Editing a nanobody against a DUF4806 domain-containing protein

The target is a DUF4806 domain-containing protein from Ignelater luminosus: MKTKRLSTIGGSSVRNTTMNMLKYLLTNQVAMKFNWSGKDKKPFKKTKMCCAIIDAVKLPYGTSGPHTSYLSDKVIKESIQDWLKLAKSRYTYNLKKDT

The starting nanobody, numbered sequentially along its chain: QVQLQESGGGLVQAGGSLRLSCAASGSFLEFFSAGWYRQAPGKEREFVAGISVSGRTKYADSVKGRFTISRDNAKNTVYLQMNSLKPEDTAVYYCAVDLGGDPDEFVVSEGYADYWGQGTQVTVSS

In silico complex, binder last:
């Protein structure tokens, strides 16, 4: 089950864990094609990958625990948005390091 | 860090069959629409077959009825079953995947993909 394998990626917080999963699953070149809503870019919220990340971040806490609250859902979404927003900057920085 | 490795190519006589495999690593193939392209010497790379995240399939007219694309998400692999092969099918075959936004969309059919394999040679002798 992909959710169980993803959930072994740890982190210091919901935000850090979410971003570690994104780093594992996406290159910066692919990530910069997306934003959350899909305005002028591909909609990450509609992808199966997005659903798997959300489920994997939540798995250690169960579906009815305190970490399944509105606050946790908001943190996951914002973490994805922030990470995608900066993808082009990360890509450009890595090109300079490699050349 | 998605890596794609094609296998199953080779030499076959016209009328024969081959099954190509595309094994993915570094991510889970079920997140991607996938497709096969081919390129013969001196020709442009052309779309052969695609499968969406939701499982919809699409084929080039030249292979329809002879080729079948499928995937096995448990093995993280996409397949192309090629039957009734013709000398015109001779080419390097490439696996390609695209994350897409919508699970039903085909993006790989436009010659664009997020990740490409290295290719496997298929040669069909007359």
């Amino acid at each position: 089950m992909k959710t169980k394998r993803l959930s072994t990626i740890g982190g210091s917080s919901v935000r850090n864990t979410t971003m570690n999963m994104l780093k594992y699953l996406l290159t910066n070149q692919v990530a910069m094609k997306f934003n959350w809503s899909g305005k002028d870019k591909k909609p990450f919220k509609k992808t199966k990958m997005c659903c798997a990340i959300i489920d994997a971040v939540k798995l250690p806490y169960g579906t009815s625990g305190p970490h399944t609250s509105y606050l946790s859902d908001k943190v996951i979404k914002e973490s994805i948005q922030d990470w995608l927003k900066l993808a082009k900057s990360r890509y450009t920085y890595n090109l300079k390091k490699d050349t | 860090q998605v890596q794609l490795q094609e296998s199953g190519g080779g030499l076959v006589q016209a009328g024969g069959s081959l099954r190509l495999s595309c094994a993915a690593s570094g991510s889970f193939l079920e997140f991607f629409s996938a497709g096969w392209y081919r390129q013969a010497p001196g020709k442009e790379r052309e779309f052969v077959a695609g499968i969406s995240v939701s499982g919809r399939t699409k084929y080039a007219d030249s292979v329809k009825g002879r080729f079948t694309i499928s995937r096995d998400n448990a093995k993280n692999t996409v397949y192309l079953q090629m039957n009734s092969l013709k000398p015109e099918d001779t080419a390097v075959y490439y696996c390609a995947v695209d994350l897409g936004g919508d699970p039903d969309e085909f993006v790989v059919s436009e010659g664009y993909a997020d990740y490409w394999g290295q290719g496997t040679q298929v040669t069909v002798s007359s």

All structures and effects on binding described here are computed, not measured.

1. What does E30Y do to the starting design, our first template? In the binder's CDR1, E30 lies against target K2 and forms a salt bridge with target K48. The variant ranks far worse. It has no reliable pose, perhaps because a bulky, neutral tyrosine cannot replace an acid between lysines.

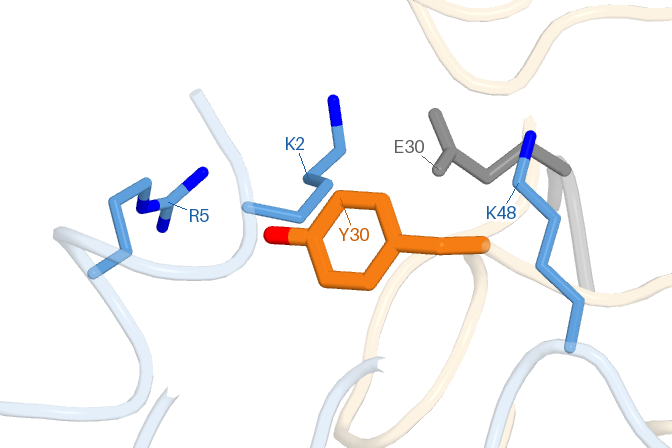
E30Y overlaid on the earlier pose near K2, R5 and K48, with the old side chain gray, the new one orange and target residues blue. Each close-up shows one of several predicted models, with close polar atoms joined by dashes; only those that persist from model to model count as bonds in the text.

2. How does G101L fare in CDR3, where the glycine's backbone hydrogen-bonds to that of target T47? It ranks worse, and its placement is uncertain. A side chain may crowd this close approach or restrict the loop's shape.

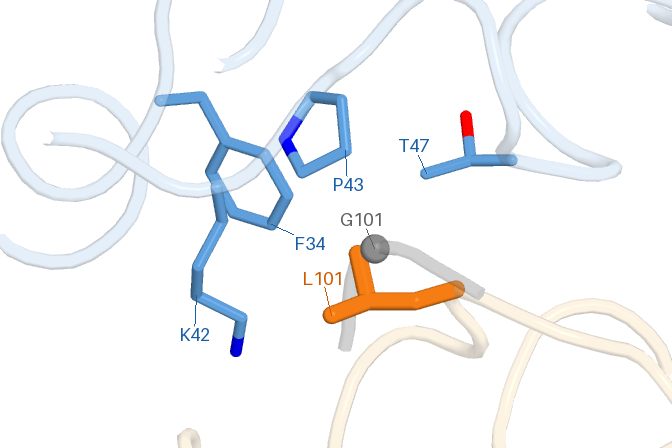
G101L near target F34, K42, P43 and T47.

3. What about G100P + Y112E, both in CDR3? G100 grazes target F34, K42 and T47, while Y112 has no lasting contact. The pair ranks far better and becomes the template. Neither position gains contacts, but binder L99 adds a backbone hydrogen bond to target K42. Binder Q1 and F31 also reach target T27 and K2, respectively, while E30 stops packing against K48. Proline may brace the loop, though this round cannot separate the edits.

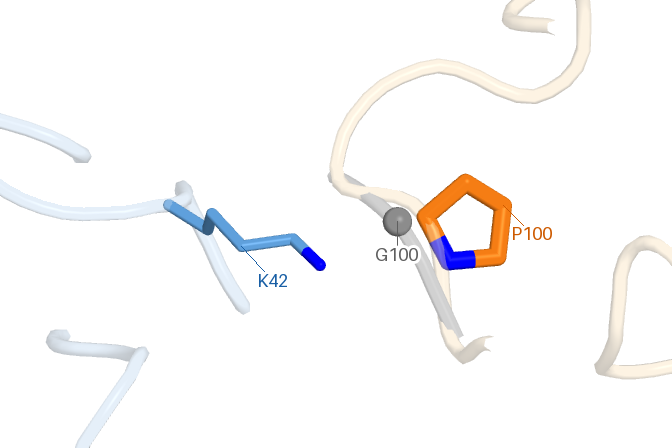
G100P near target K42.

4. Can alanine stand in for the proline, which brushes target F34, K42 and T47? With P100A, the design is expected to be a weaker binder. Alanine skims only T47 and probably constrains the backbone less.

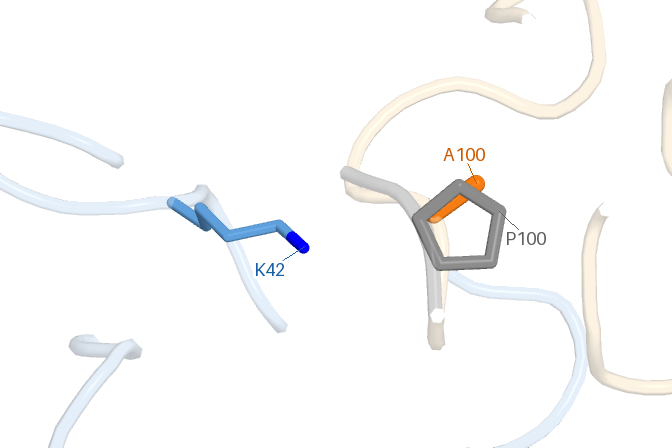
P100A near target K42.

5. What happens if P100G restores glycine beside those same target residues, leaving E112 in place? The design ranks worse. The light contacts persist and binder D114 gains a salt bridge to target K42, but L99 loses its hydrogen bond to that lysine. Proline thus contributes in its own right, plausibly by positioning the neighboring backbone.

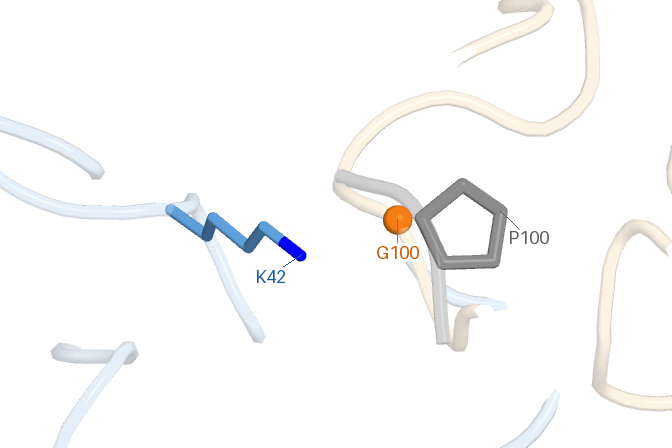
P100G near target K42.

6. How does F31I compare with the template? The CDR1 phenylalanine rests against target K2, K48, M49 and A52. Isoleucine ranks far worse, with no dependable pose. It is hydrophobic too, but probably cannot cover the methionine, alanine and lysine stems as a flat ring does.

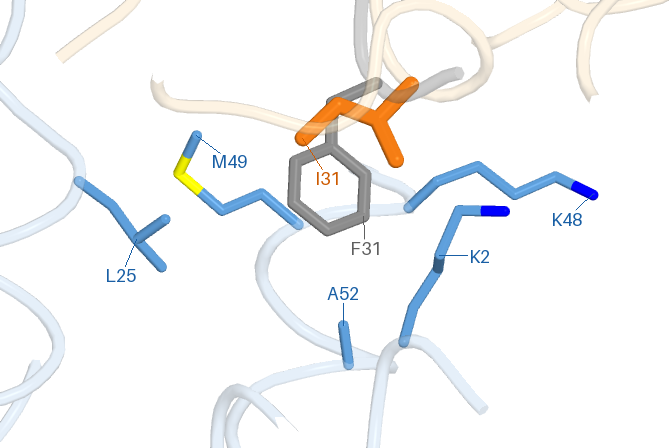
F31I near target K2, L25, K48, M49 and A52.

7. What comes of L99F + G101Y in CDR3? L99 nestles against target V30, F34 and M49, and G101 now just skirts F34, K42, P43 and K46. A much weaker binder is expected. F99 adds target L26, F44 and T47, Y101 leans on K42 and P43, and CDR1 gains contacts, but binder D98 loses its salt bridge to K42. The added bulk may displace the loop.

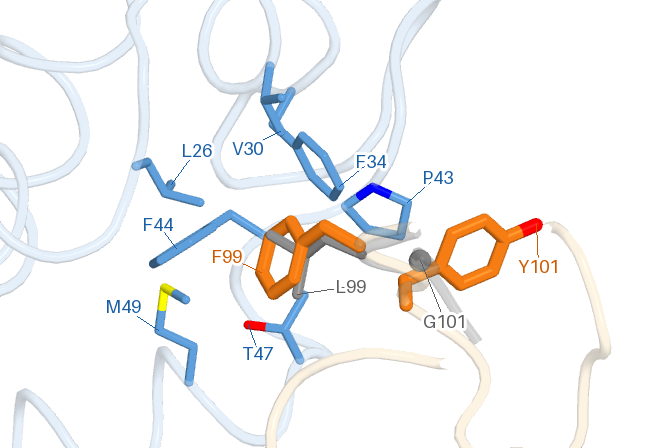
L99F + G101Y near target L26, V30, F34, P43, F44, T47 and M49.

8. Does Y115M matter? This CDR3 tyrosine touches target T27 and V30 and hydrogen-bonds to the T27 backbone. The ranking is essentially unchanged, and the template keeps tyrosine. Methionine makes no persistent contact, so those interactions seem dispensable here.

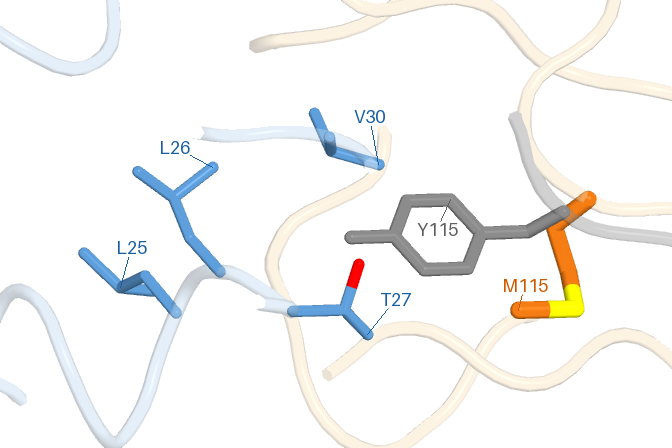
Y115M near target L25, L26, T27 and V30.

9. What does F31T do where the ring meets target K2, K48, M49 and A52? The design ranks far worse and finds no convincing pose. Small, polar threonine likely leaves this nonpolar patch uncovered.

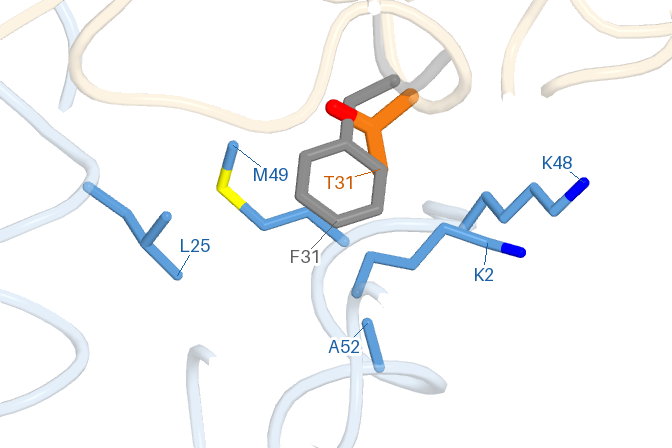
F31T near target K2, L25, K48, M49 and A52.

10. And F31L, against that same patch? The expected result is a weaker binder. Leucine holds on to target K48 and M49 but misses K2 and A52. It costs less than isoleucine or threonine, possibly because it branches farther from the backbone.

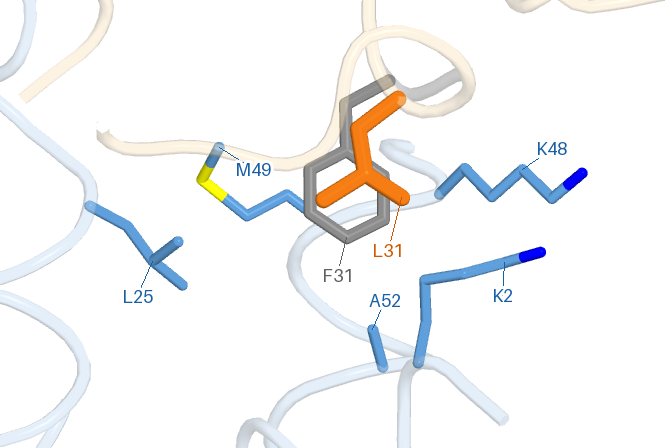
F31L near target K2, L25, K48, M49 and A52.

11. How does P100G + S109R rank? P100 lightly touches target F34, K42 and T47, while S109, also in CDR3, makes no regular contact. The pair ranks worse. Arginine finds no steady partner, binder E30 and F31 slip off target K2, and L99 again loses its bond to K42. Removing the proline could explain the drop, as in round 5.

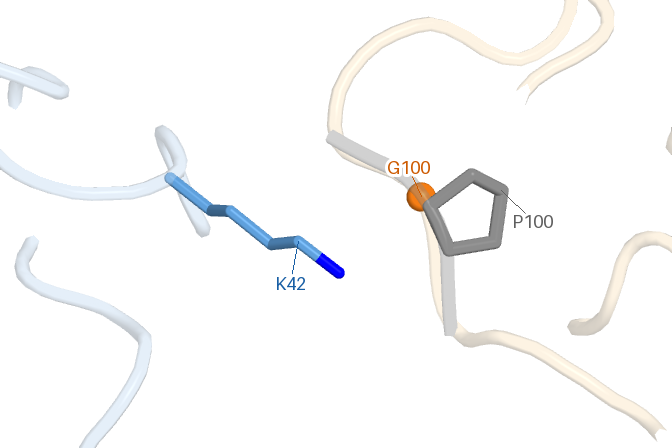
P100G near target K42.

12. What follows from G101R, where glycine skims target F34, K42, P43 and K46? This variant is expected to be a weaker binder. Arginine settles against K42 and P43, bringing positive charge near lysines. Since neutral leucine also lost ground, having a large side chain may be the shared problem.

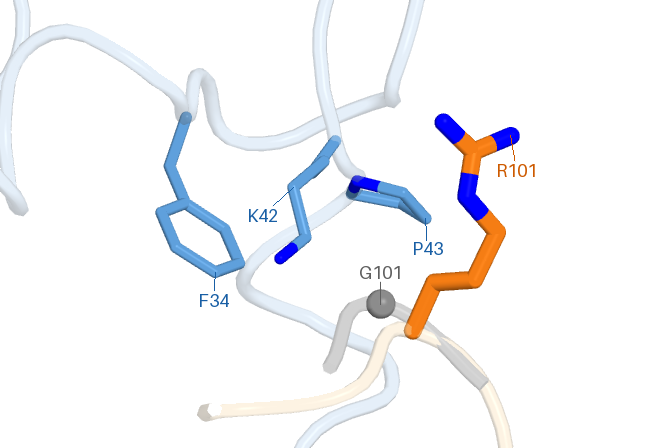
G101R near target F34, K42 and P43.

13. How do the edits in L99F + Y115M combine? The leucine contacts target V30, F34 and M49, and the tyrosine T27 and V30. Together they rank far worse. F99 spreads onto L26, F44 and T47, while M115 has no stable contact. Binder Q1, F28 and E30 lose contacts with target Y24, R5 and K2, respectively, suggesting that the nanobody shifts.

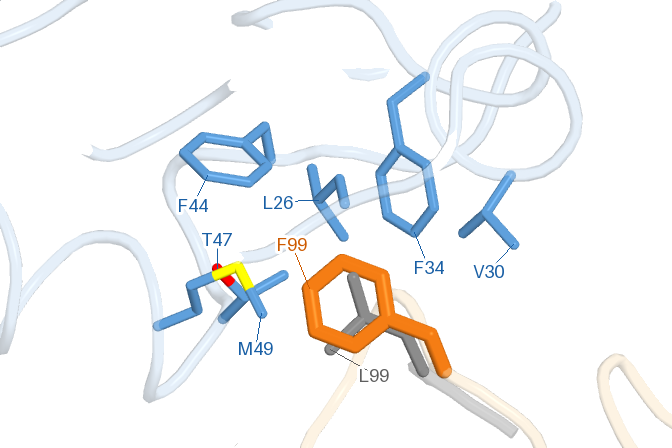
L99F near target L26, V30, F34, F44, T47 and M49.

14. Can valine take the ring's place on target K2, K48, M49 and A52? F31V is expected to be a much weaker binder. It touches only K48 and M49, as leucine does, so contacts alone do not explain its larger loss. Like isoleucine and threonine, it branches next to the backbone, which may suit this site poorly.

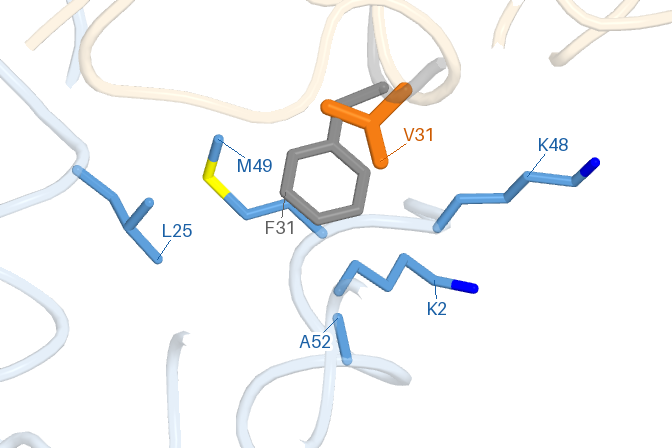
F31V near target K2, L25, K48, M49 and A52.

15. What is the effect of L99K + D114N in CDR3? L99 sits on target V30, F34 and M49, while D114 touches V30 and pairs with K33. The variant ranks far worse and cannot be placed with confidence. Putting charge in a hydrophobic patch or removing the salt bridge could each be responsible.

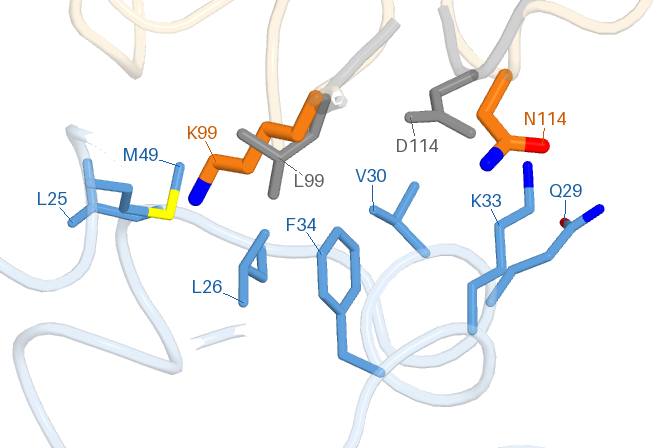
L99K + D114N overlaid on the earlier pose near target L25, L26, Q29, V30, K33, F34 and M49.

16. What does L99F do alone at target V30, F34 and M49? It ranks worse, though by less than in either pairing. The ring adds L26, F44 and T47, the backbone bond to K42 survives, and binder F28 reaches target Y24. However, binder Q1 and Y115 lose hydrogen bonds to target Y24 and T27. The larger side chain seems to gain contact at the expense of fit elsewhere.

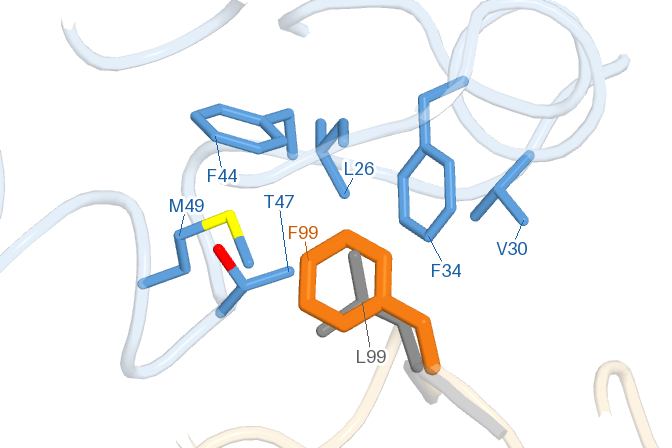
L99F near target L26, V30, F34, F44, T47 and M49.

17. What about S27L, at a CDR1 serine that only brushes target L25 and M49? A stronger binder is expected, and this becomes the template. Leucine itself makes no consistent contact. Instead, binder F28 trades target K2 for M1 and Y24, E30 hydrogen-bonds to the M1 backbone, and Q1 lets go of Y24 and T27. The benefit is probably indirect, through a reshaped CDR1.

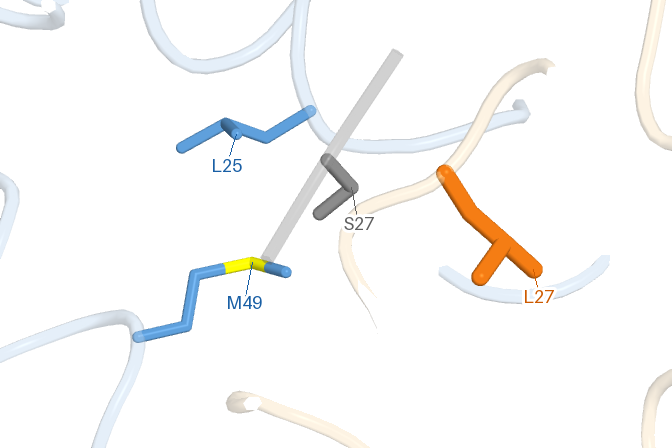
S27L near target L25 and M49.

18. How does CDR1 respond to F28Y + F31N? F28 lies on target M1, Y24 and L25, and F31 on K48, M49 and A52. The pair ranks far worse, with no trustworthy pose. Both edits bring polar groups to largely nonpolar surfaces, and the earlier rounds suggest that losing F31 could be enough.

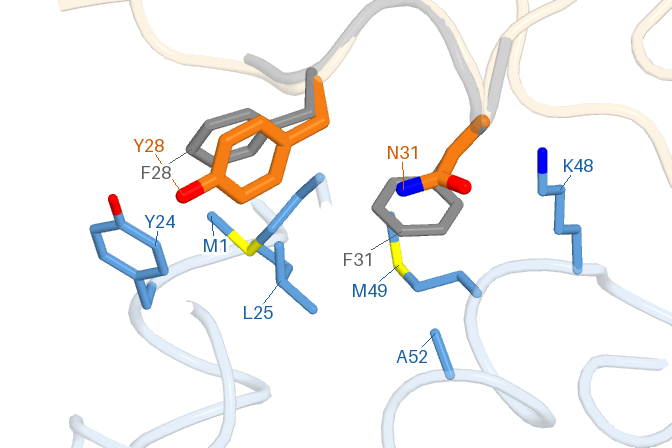
F28Y + F31N overlaid on the earlier pose near target M1, Y24, L25, K48, M49 and A52.

19. And F28Y + F31L, facing those same two patches? This design is expected to be a much weaker binder. Y28 keeps the phenylalanine's partners, L31 exchanges target A52 for M1, and binder E30 loses its salt bridge to K48. F31L alone cost less, hinting that tyrosine adds a penalty, although that was on an earlier template.

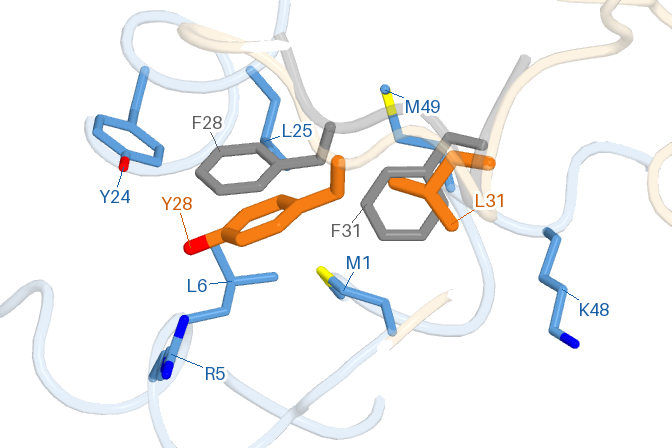
F28Y + F31L near target M1, R5, L6, Y24, L25, K48 and M49.

The best design overall comes from round 17. It carries S27L + G100P + Y112E and ranks far better than the start, with a confidently predicted interface.

Its sequence: QVQLQESGGGLVQAGGSLRLSCAASGLFLEFFSAGWYRQAPGKEREFVAGISVSGRTKYADSVKGRFTISRDNAKNTVYLQMNSLKPEDTAVYYCAVDLPGDPDEFVVSEGEADYWGQGTQVTVSS

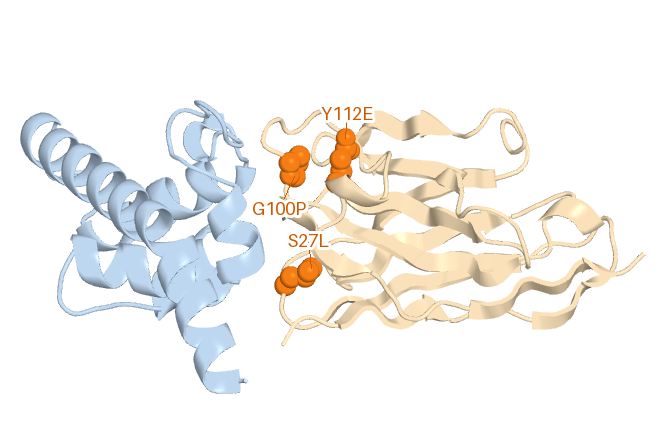
The final complex, with the target pale blue, the binder pale orange and side chains that differ from the start as orange spheres.

What does this target want? The predictions favor well-fitted hydrophobic side chains: binder F31 on target K48, M49 and A52, L99 on V30, F34 and M49, and probably F28 on M1, Y24 and L25. Around them, binder acids E30, D98 and D114 pair with target K48, K42 and K33, though only E30 was edited alone. Binder V53 also touches K48 but is untested, while Y115 appears replaceable on its own.

The predictions also favor P100 and L27, apparently for loop shape, and glycine at 101, while the separate value of E112 is unresolved. They argue against smaller or polar residues at 31, a larger ring or possibly a charge at 99, bulk at 101, and replacing the acid at 30 with tyrosine.